# Edits to a minibinder against a flavin reductase like domain-containing protein

Target, flavin reductase like domain-containing protein: MTVDSAEFTRAMARVPAPVTVATTVTASGEHRGFTGSSFSALSLDPPLVLICLDKKASTHDAFTTAEHFLVNVLARGQAEVALRFAKSGVDRFADGDMVPCERGLPGLAAAAARVACSLHAVMDGGDHSILVGRVETAYVSTRTPLVYSDRAFALPVPADRLTAVR

Starting minibinder: NEFIEKAAERIADLLDKKDYEKAIDYILEVIEEIKNLPEPSETYDALVDRAYKLLKGYPEVYAKFARILTALEQGNGNVDAAKEEAANQ

The predicted pose of the binder on its target:
Amino acid sequence: MTVDSAEFTRAMARVPAPVTVATTVTASGEHRGFTGSSFSALSLDPPLVLICLDKKASTHDAFTTAEHFLVNVLARGQAEVALRFAKSGVDRFADGDMVPCERGLPGLAAAAARVACSLHAVMDGGDHSILVGRVETAYVSTRTPLVYSDRAFALPVPADRLTAVR
Amino acid sequence: NEFIEKAAERIADLLDKKDYEKAIDYILEVIEEIKNLPEPSETYDALVDRAYKLLKGYPEVYAKFARILTALEQGNGNVDAAKEEAANQ
């Protein structure tokens, strides 16, 4: 017995998710990046995170053979970056907003956070690969993170602020 | 936001005049002023977003500002220390 695909996607649309762009450099020095919303902490000791990447994505081979990757947690105002790194057939890096960050990886200076990883494991996740990253260092800002929920970009608000609106 | 629009106009003017060091210094000055506003977090986010959008056409200025801002946020908020840290990269 398996859930209907439409029912599954409706349920998942209600789950607020971080908006991220993962970035890496290939062995030939080429920059690669993709937009995702599956970023999660996995372990504290050792410090592990995971991201999920469609096995059919053009970036799949780059990320599954990379030594390192950077997870850019997007901030308020960066929705257009998320859209750009989700498009096929464009130069995702042409805008020039990615600069050398941790380990020289392309990254967003204005991100809410950046999490720099060595590739720890690649696991099968059905139509996606699960990329487990061992966290080497992290950059944390005070900027408001970008969220995706109910099929729209959103911003988190403190819970007490929601009760104050009434 | 009228505060942000005024700051953005000044930044754009400094960039047009190729006063790149002054543009960076001004942004950092505005960041300091924001700390005294009623909603500093929201205004900070808006300023940083606008500053990077304006700097997008100036890659070397963009990269320098990014290094300084990163150092500022990872340190104790001291601008002079952040500039020194950024200069060592």

All structures and outcomes described here are computational predictions that have not been tested by experiment.

## Trial 1: E42K, Y52R and E73L

Variant E42K/Y52R/E73L is predicted to have lower affinity than the starting design, which remains the template, meaning the best design so far and the basis of the next trial. In binder helix 3, the edits reverse a negative charge and replace an aromatic ring with a positive side chain, while in helix 4 an acid becomes hydrophobic. Neither design can be placed reliably on the target, so no contact explains the decline.

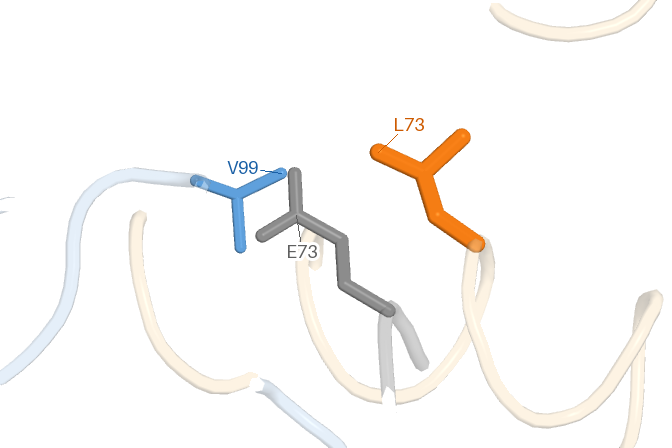
Close-up of binder edit E73L and target V99, with the template laid onto the variant's pose, the old side chain in gray, the new one in orange and the target residue in blue. Dashes in these pictures mark polar contacts in a single prediction; the discussion ignores those that don't recur across predictions.

## Trial 2: D49Y, Y52A and E73F

The D49Y/Y52A/E73F variant is dropped, as it is expected to bind the target worse. Helix 3 gains a ring at position 49 and loses one about a turn away at position 52, and helix 4 trades an acid for another ring. The binding mode is uncertain before and after, and the loss cannot be assigned to any one edit.

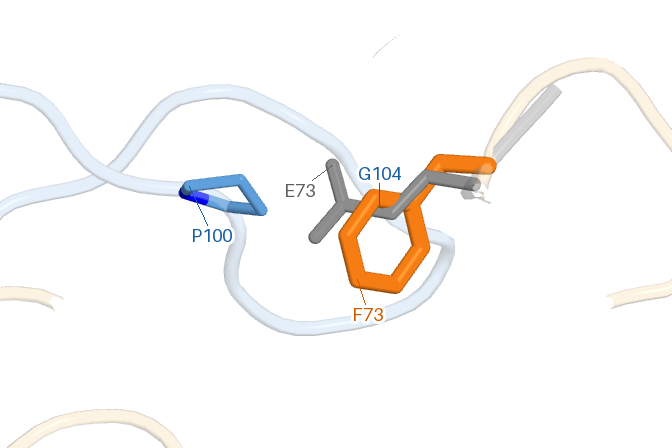
Binder edit E73F with target P100 and G104, the template laid onto the variant's pose.

## Trial 3: E42K, V48D and Y52V

Calculations indicate that E42K, V48D and Y52V together disfavor complex formation. All lie in helix 3, where they reverse a charge, turn a small hydrophobic side chain into an acid and shrink a tyrosine to valine. Aspartate and valine generally suit helices only modestly, but without a dependable model of either complex the cause stays open.

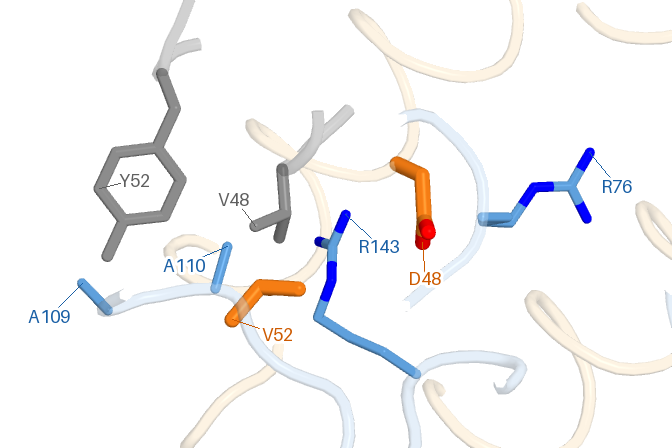
Binder edits V48D and Y52V with target R76, A109, A110 and R143.

## Trial 4: D45R

Relative to the template, D45R seems to disfavor formation of the modelled complex. A short, negative side chain in helix 3 becomes a long, positive one. The result may reflect a preference for aspartate's charge or size, although neither design offers trustworthy contacts to support that inference.

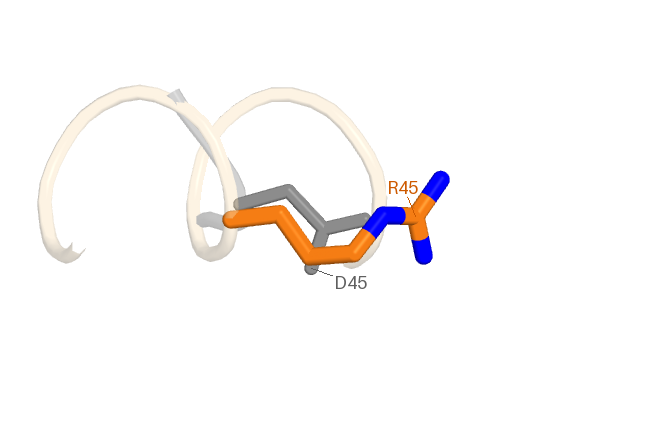
Binder edit D45R, with the template laid onto the variant's pose and no target residue close enough to be drawn.

## Trial 5: Q74N

Variant Q74N is computed to have reduced affinity. This helix 4 edit keeps the amide group but shortens the side chain by one methylene. Reduced reach or asparagine's lower helix propensity could be responsible, though the binder's position remains too uncertain to tell.

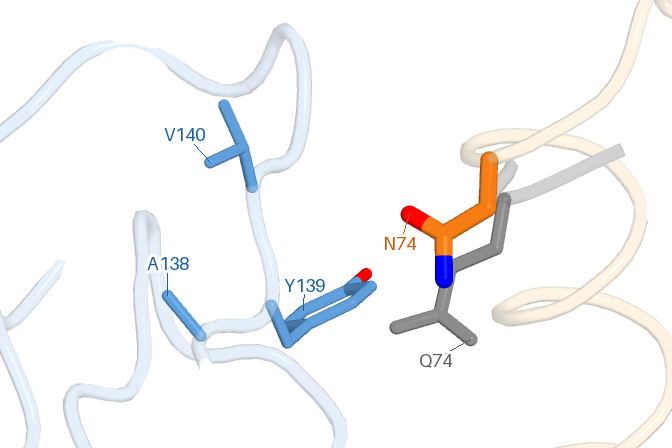
Binder edit Q74N with target A138, Y139 and V140.

## Trial 6: D45P

The D45P variant is set aside, with weaker predicted binding. Proline removes the charge, restricts the backbone of helix 3 and lacks a backbone amide hydrogen. No reliable contacts are available, but the decline with both arginine and proline suggests that losing the aspartate is itself costly.

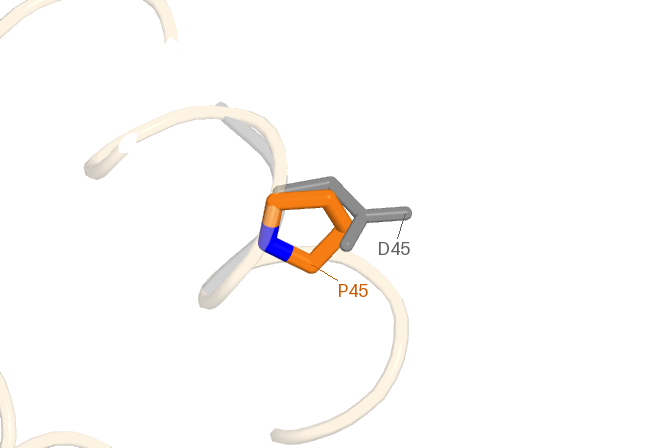
Binder edit D45P, with the template laid onto the variant's pose and no target residue near enough to be shown.

## Trial 7: V48W

Calculations indicate that V48W disfavors association with the target. Position 48 in helix 3 stays hydrophobic, but a compact branched side chain gives way to a bulky indole. Extra hydrophobic surface alone therefore appears insufficient here, and with neither design settling clearly on the target, no particular clash can be identified.

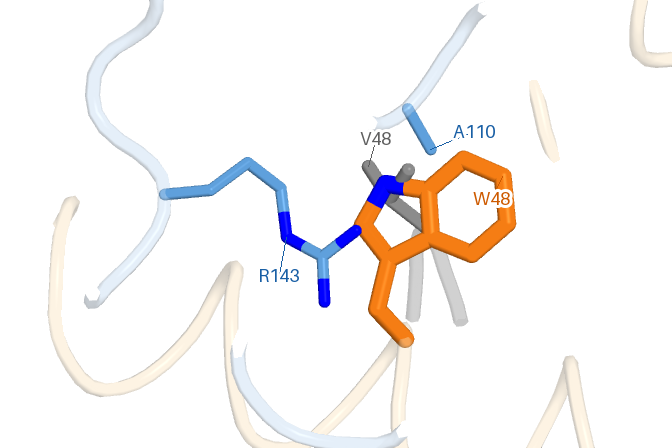
Binder edit V48W with target A110 and R143.

## Trial 8: Y52F, A66I and Q74R

Compared with the template, Y52F, A66I and Q74R together appear to disfavor the predicted complex. The ring at position 52 loses its hydroxyl, while helix 4 gains a branched hydrophobic side chain and a positive charge. The interface is still unresolved, and the combined result does not show that each edit is harmful.

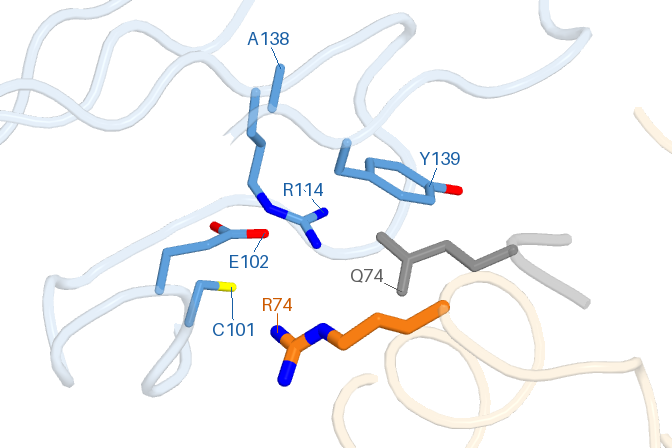
Binder edit Q74R with target C101, E102, R114, A138 and Y139.

## Trial 9: A66D, E73D and Q74V

The combination of A66D, E73D and Q74V is predicted to lower affinity. Within helix 4, it adds an acid, shortens another and replaces an amide with a branched hydrocarbon. Each new residue has a lower helix propensity than the old one, so a less stable helix is possible, but there are no dependable contacts to explain the outcome.

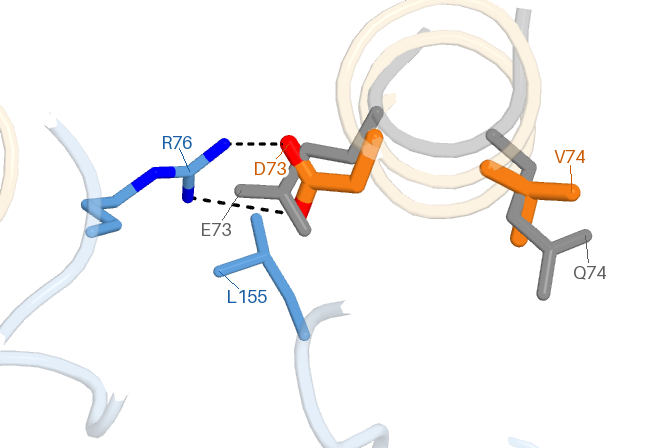
Binder edits E73D and Q74V with target R76 and L155, the template laid onto the variant's pose.

## Trial 10: V48D

The V48D variant is discarded, as its modelled binding is worse. This isolates one edit from trial 3 and shows it to be unfavorable alone, again without a well-defined complex. Since both tryptophan and aspartate fare worse than valine, this helix 3 position may need a side chain that is both small and nonpolar.

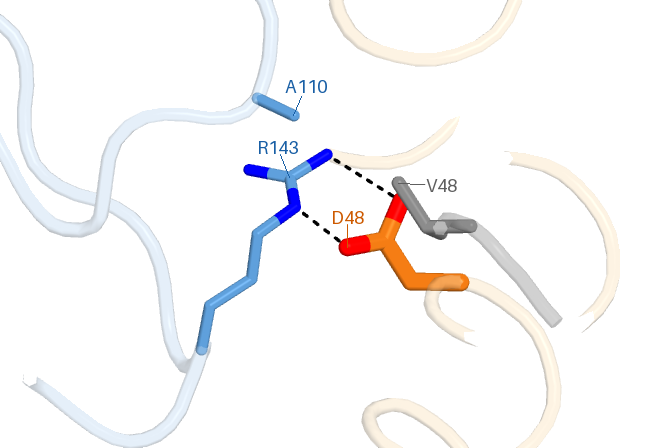
Binder edit V48D with target A110 and R143.

## Trial 11: E73W

According to the calculations, E73W disfavors complex formation, leaving the starting design as the template. A flexible acid in helix 4 becomes a large, neutral ring system, and the binding mode stays undetermined. Leucine, phenylalanine and aspartate at this position also appear in poorer variants, which is consistent with a preference for glutamate, although only tryptophan is tested alone.

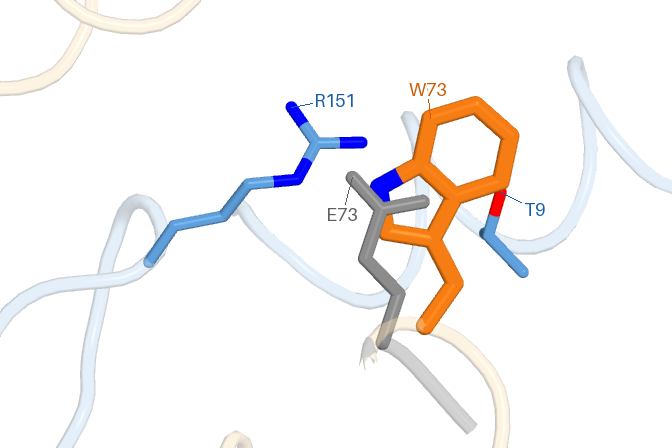
Binder edit E73W with target T9 and R151, the template laid onto the variant's pose.

## Trial 12: E9K, D49N and Y52F

Relative to the template, E9K, D49N and Y52F together seem to favor formation of the predicted complex, and all three are carried forward. Where the starting design has no reliable placement, the new template has identifiable contacts. In helix 3, binder N49 hydrogen bonds to target R143 and to the backbone of target R76, while binder F52 rests against target loop residues A109 and A110. Binder K9, in helix 1, makes no consistent contact with the target.

Unlike aspartate, asparagine has a side chain that can donate as well as accept hydrogen bonds, which may suit a site combining backbone groups with an arginine. Phenylalanine plausibly covers the alanines without the cost of burying a hydroxyl. No edit is isolated, however, and Y52F also occurs in the poorer variant of trial 8, so the gain belongs to the combination.

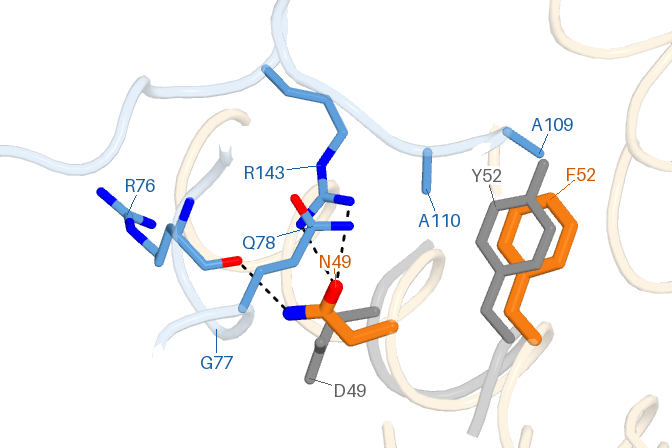
Binder edits Y52F and D49N with target R76, G77, Q78, A109, A110 and R143.

## Trial 13: A63L

Variant A63L is predicted to have greatly enhanced affinity and becomes the template. The alanine in helix 4 has no persistent partner on the target, whereas leucine reaches target V99 on a strand. The longer hydrocarbon side chain probably fills space that a methyl group cannot, shielding nonpolar surface from water while remaining well suited to a helix. Because the edit is made alone, the large gain can be attributed to it.

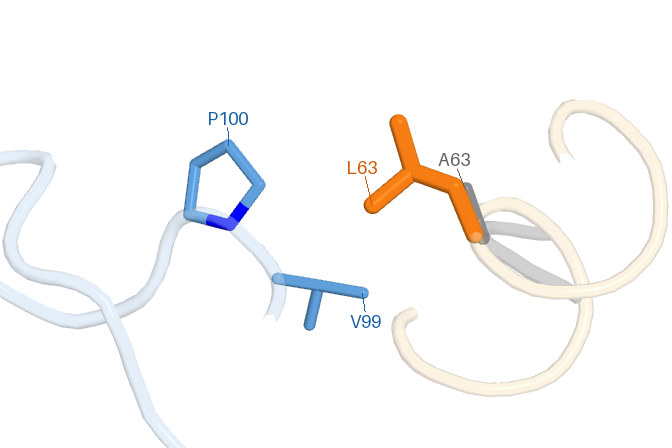
Binder edit A63L with target V99 and P100.

## Trial 14: L69F

The L69F variant is kept as the new template, since it is expected to bind the target better. Leucine at this helix 4 position only grazes target A109 and Y139, while phenylalanine sits firmly against A109 and gives up the glancing contact with Y139. Binder F52 already meets A109, so helices 3 and 4 now both present a ring to this loop. Fuller coverage of the small nonpolar patch is a likely reason for the gain.

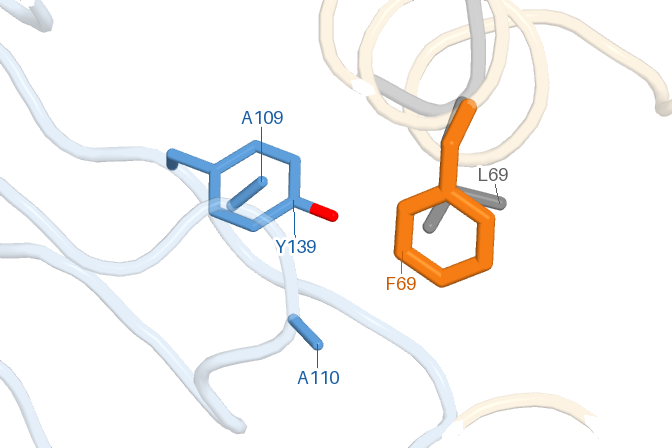
Binder edit L69F with target A109, A110 and Y139.

## Trial 15: Q74M

Calculations indicate that Q74M strongly disfavors complex formation, and the template is unchanged. Binder Q74 in helix 4 lies against target Y139, and methionine does the same, so the contacts do not account for the large loss. Asparagine alone, and arginine and valine in combinations, also fare worse at this position in the starting design. One inference consistent with all of these is that glutamine's length and neutral amide matter together.

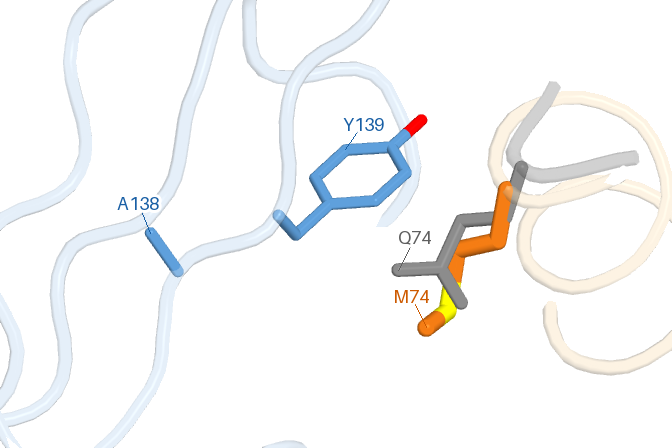
Binder edit Q74M with target A138 and Y139.

## Trial 16: F52W, K56Y and E73H

Against the template, F52W, K56Y and E73H together appear to disfavor the modelled complex severely, and none is retained. In the template, binder F52 covers target A109 and A110, and binder K56 in helix 3 forms a salt bridge with target D95. Binder E73 lies against target Y139 and S141 and hydrogen bonds to target T142, including its backbone. The variant can no longer be positioned with confidence.

Tryptophan may be too large for the alanine patch, tyrosine cannot supply lysine's positive charge, and histidine is unlikely to reproduce the hydrogen bonding of a carboxylate. Any of these could contribute, and the trial does not separate them.

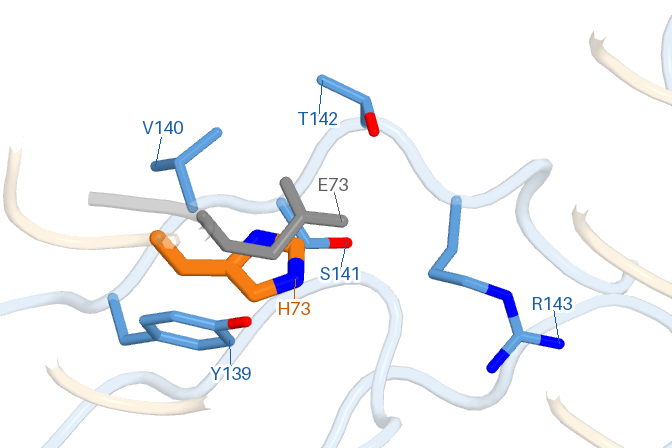
Binder edit E73H with target Y139, V140, S141, T142 and R143, the variant laid onto the template's pose.

## The design with E9K, D49N, Y52F, A63L and L69F

The best design overall is the template from trial 14. It is predicted to bind far better than the starting design, and its interface is modelled with confidence.

Final minibinder: NEFIEKAAKRIADLLDKKDYEKAIDYILEVIEEIKNLPEPSETYDALVNRAFKLLKGYPEVYLKFARIFTALEQGNGNVDAAKEEAANQ

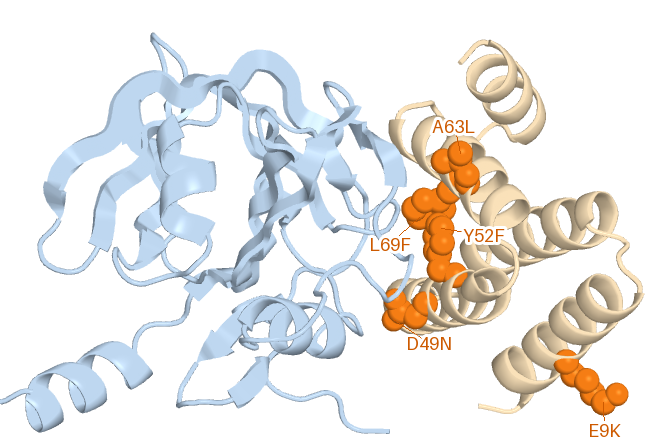
The whole final complex, with the target in pale blue, the binder in pale orange and the side chains that differ from the start as orange spheres.

## What the predictions favor

The predictions favor a binder whose helices 3 and 4 combine nonpolar coverage with specific polar contacts. Leucine at binder position 63, against target V99, gives the largest gain from a single edit. Phenylalanine at position 69 adds a further gain against target A109, and phenylalanine at position 52, adopted as part of a combination, covers A109 and A110. Binder Y62 also meets target V99 and hydrogen bonds to the backbone of target D97.

Along helix 3, the favored side chains complement charged target loops. Binder D45 forms salt bridges with target R76 and R143 and hydrogen bonds to target T144, which may explain why arginine and proline both fare poorly there. Binder N49 supplies a neutral amide to the R76 backbone and R143, and binder K56 supplies a positive charge to target D95. Binder E42 lies against target R76, while binder Y44 and the compact V48 lie against target R143.

Along helix 4, the predictions favor keeping glutamate at position 73, for hydrogen bonding to target T142, and glutamine at position 74, beside target Y139. Binder T70 also meets Y139, and binder R67 hydrogen bonds to the backbone of target P100, although neither position is tested.

The edits to avoid, on these predictions, are those that remove the acid at position 45, put bulk or negative charge at position 48, replace E73 with a hydrophobic or aromatic residue, or substitute even a similar side chain for Q74. Added hydrophobic bulk is favored where it reaches target V99 or A109 and leaves the surrounding polar contacts intact.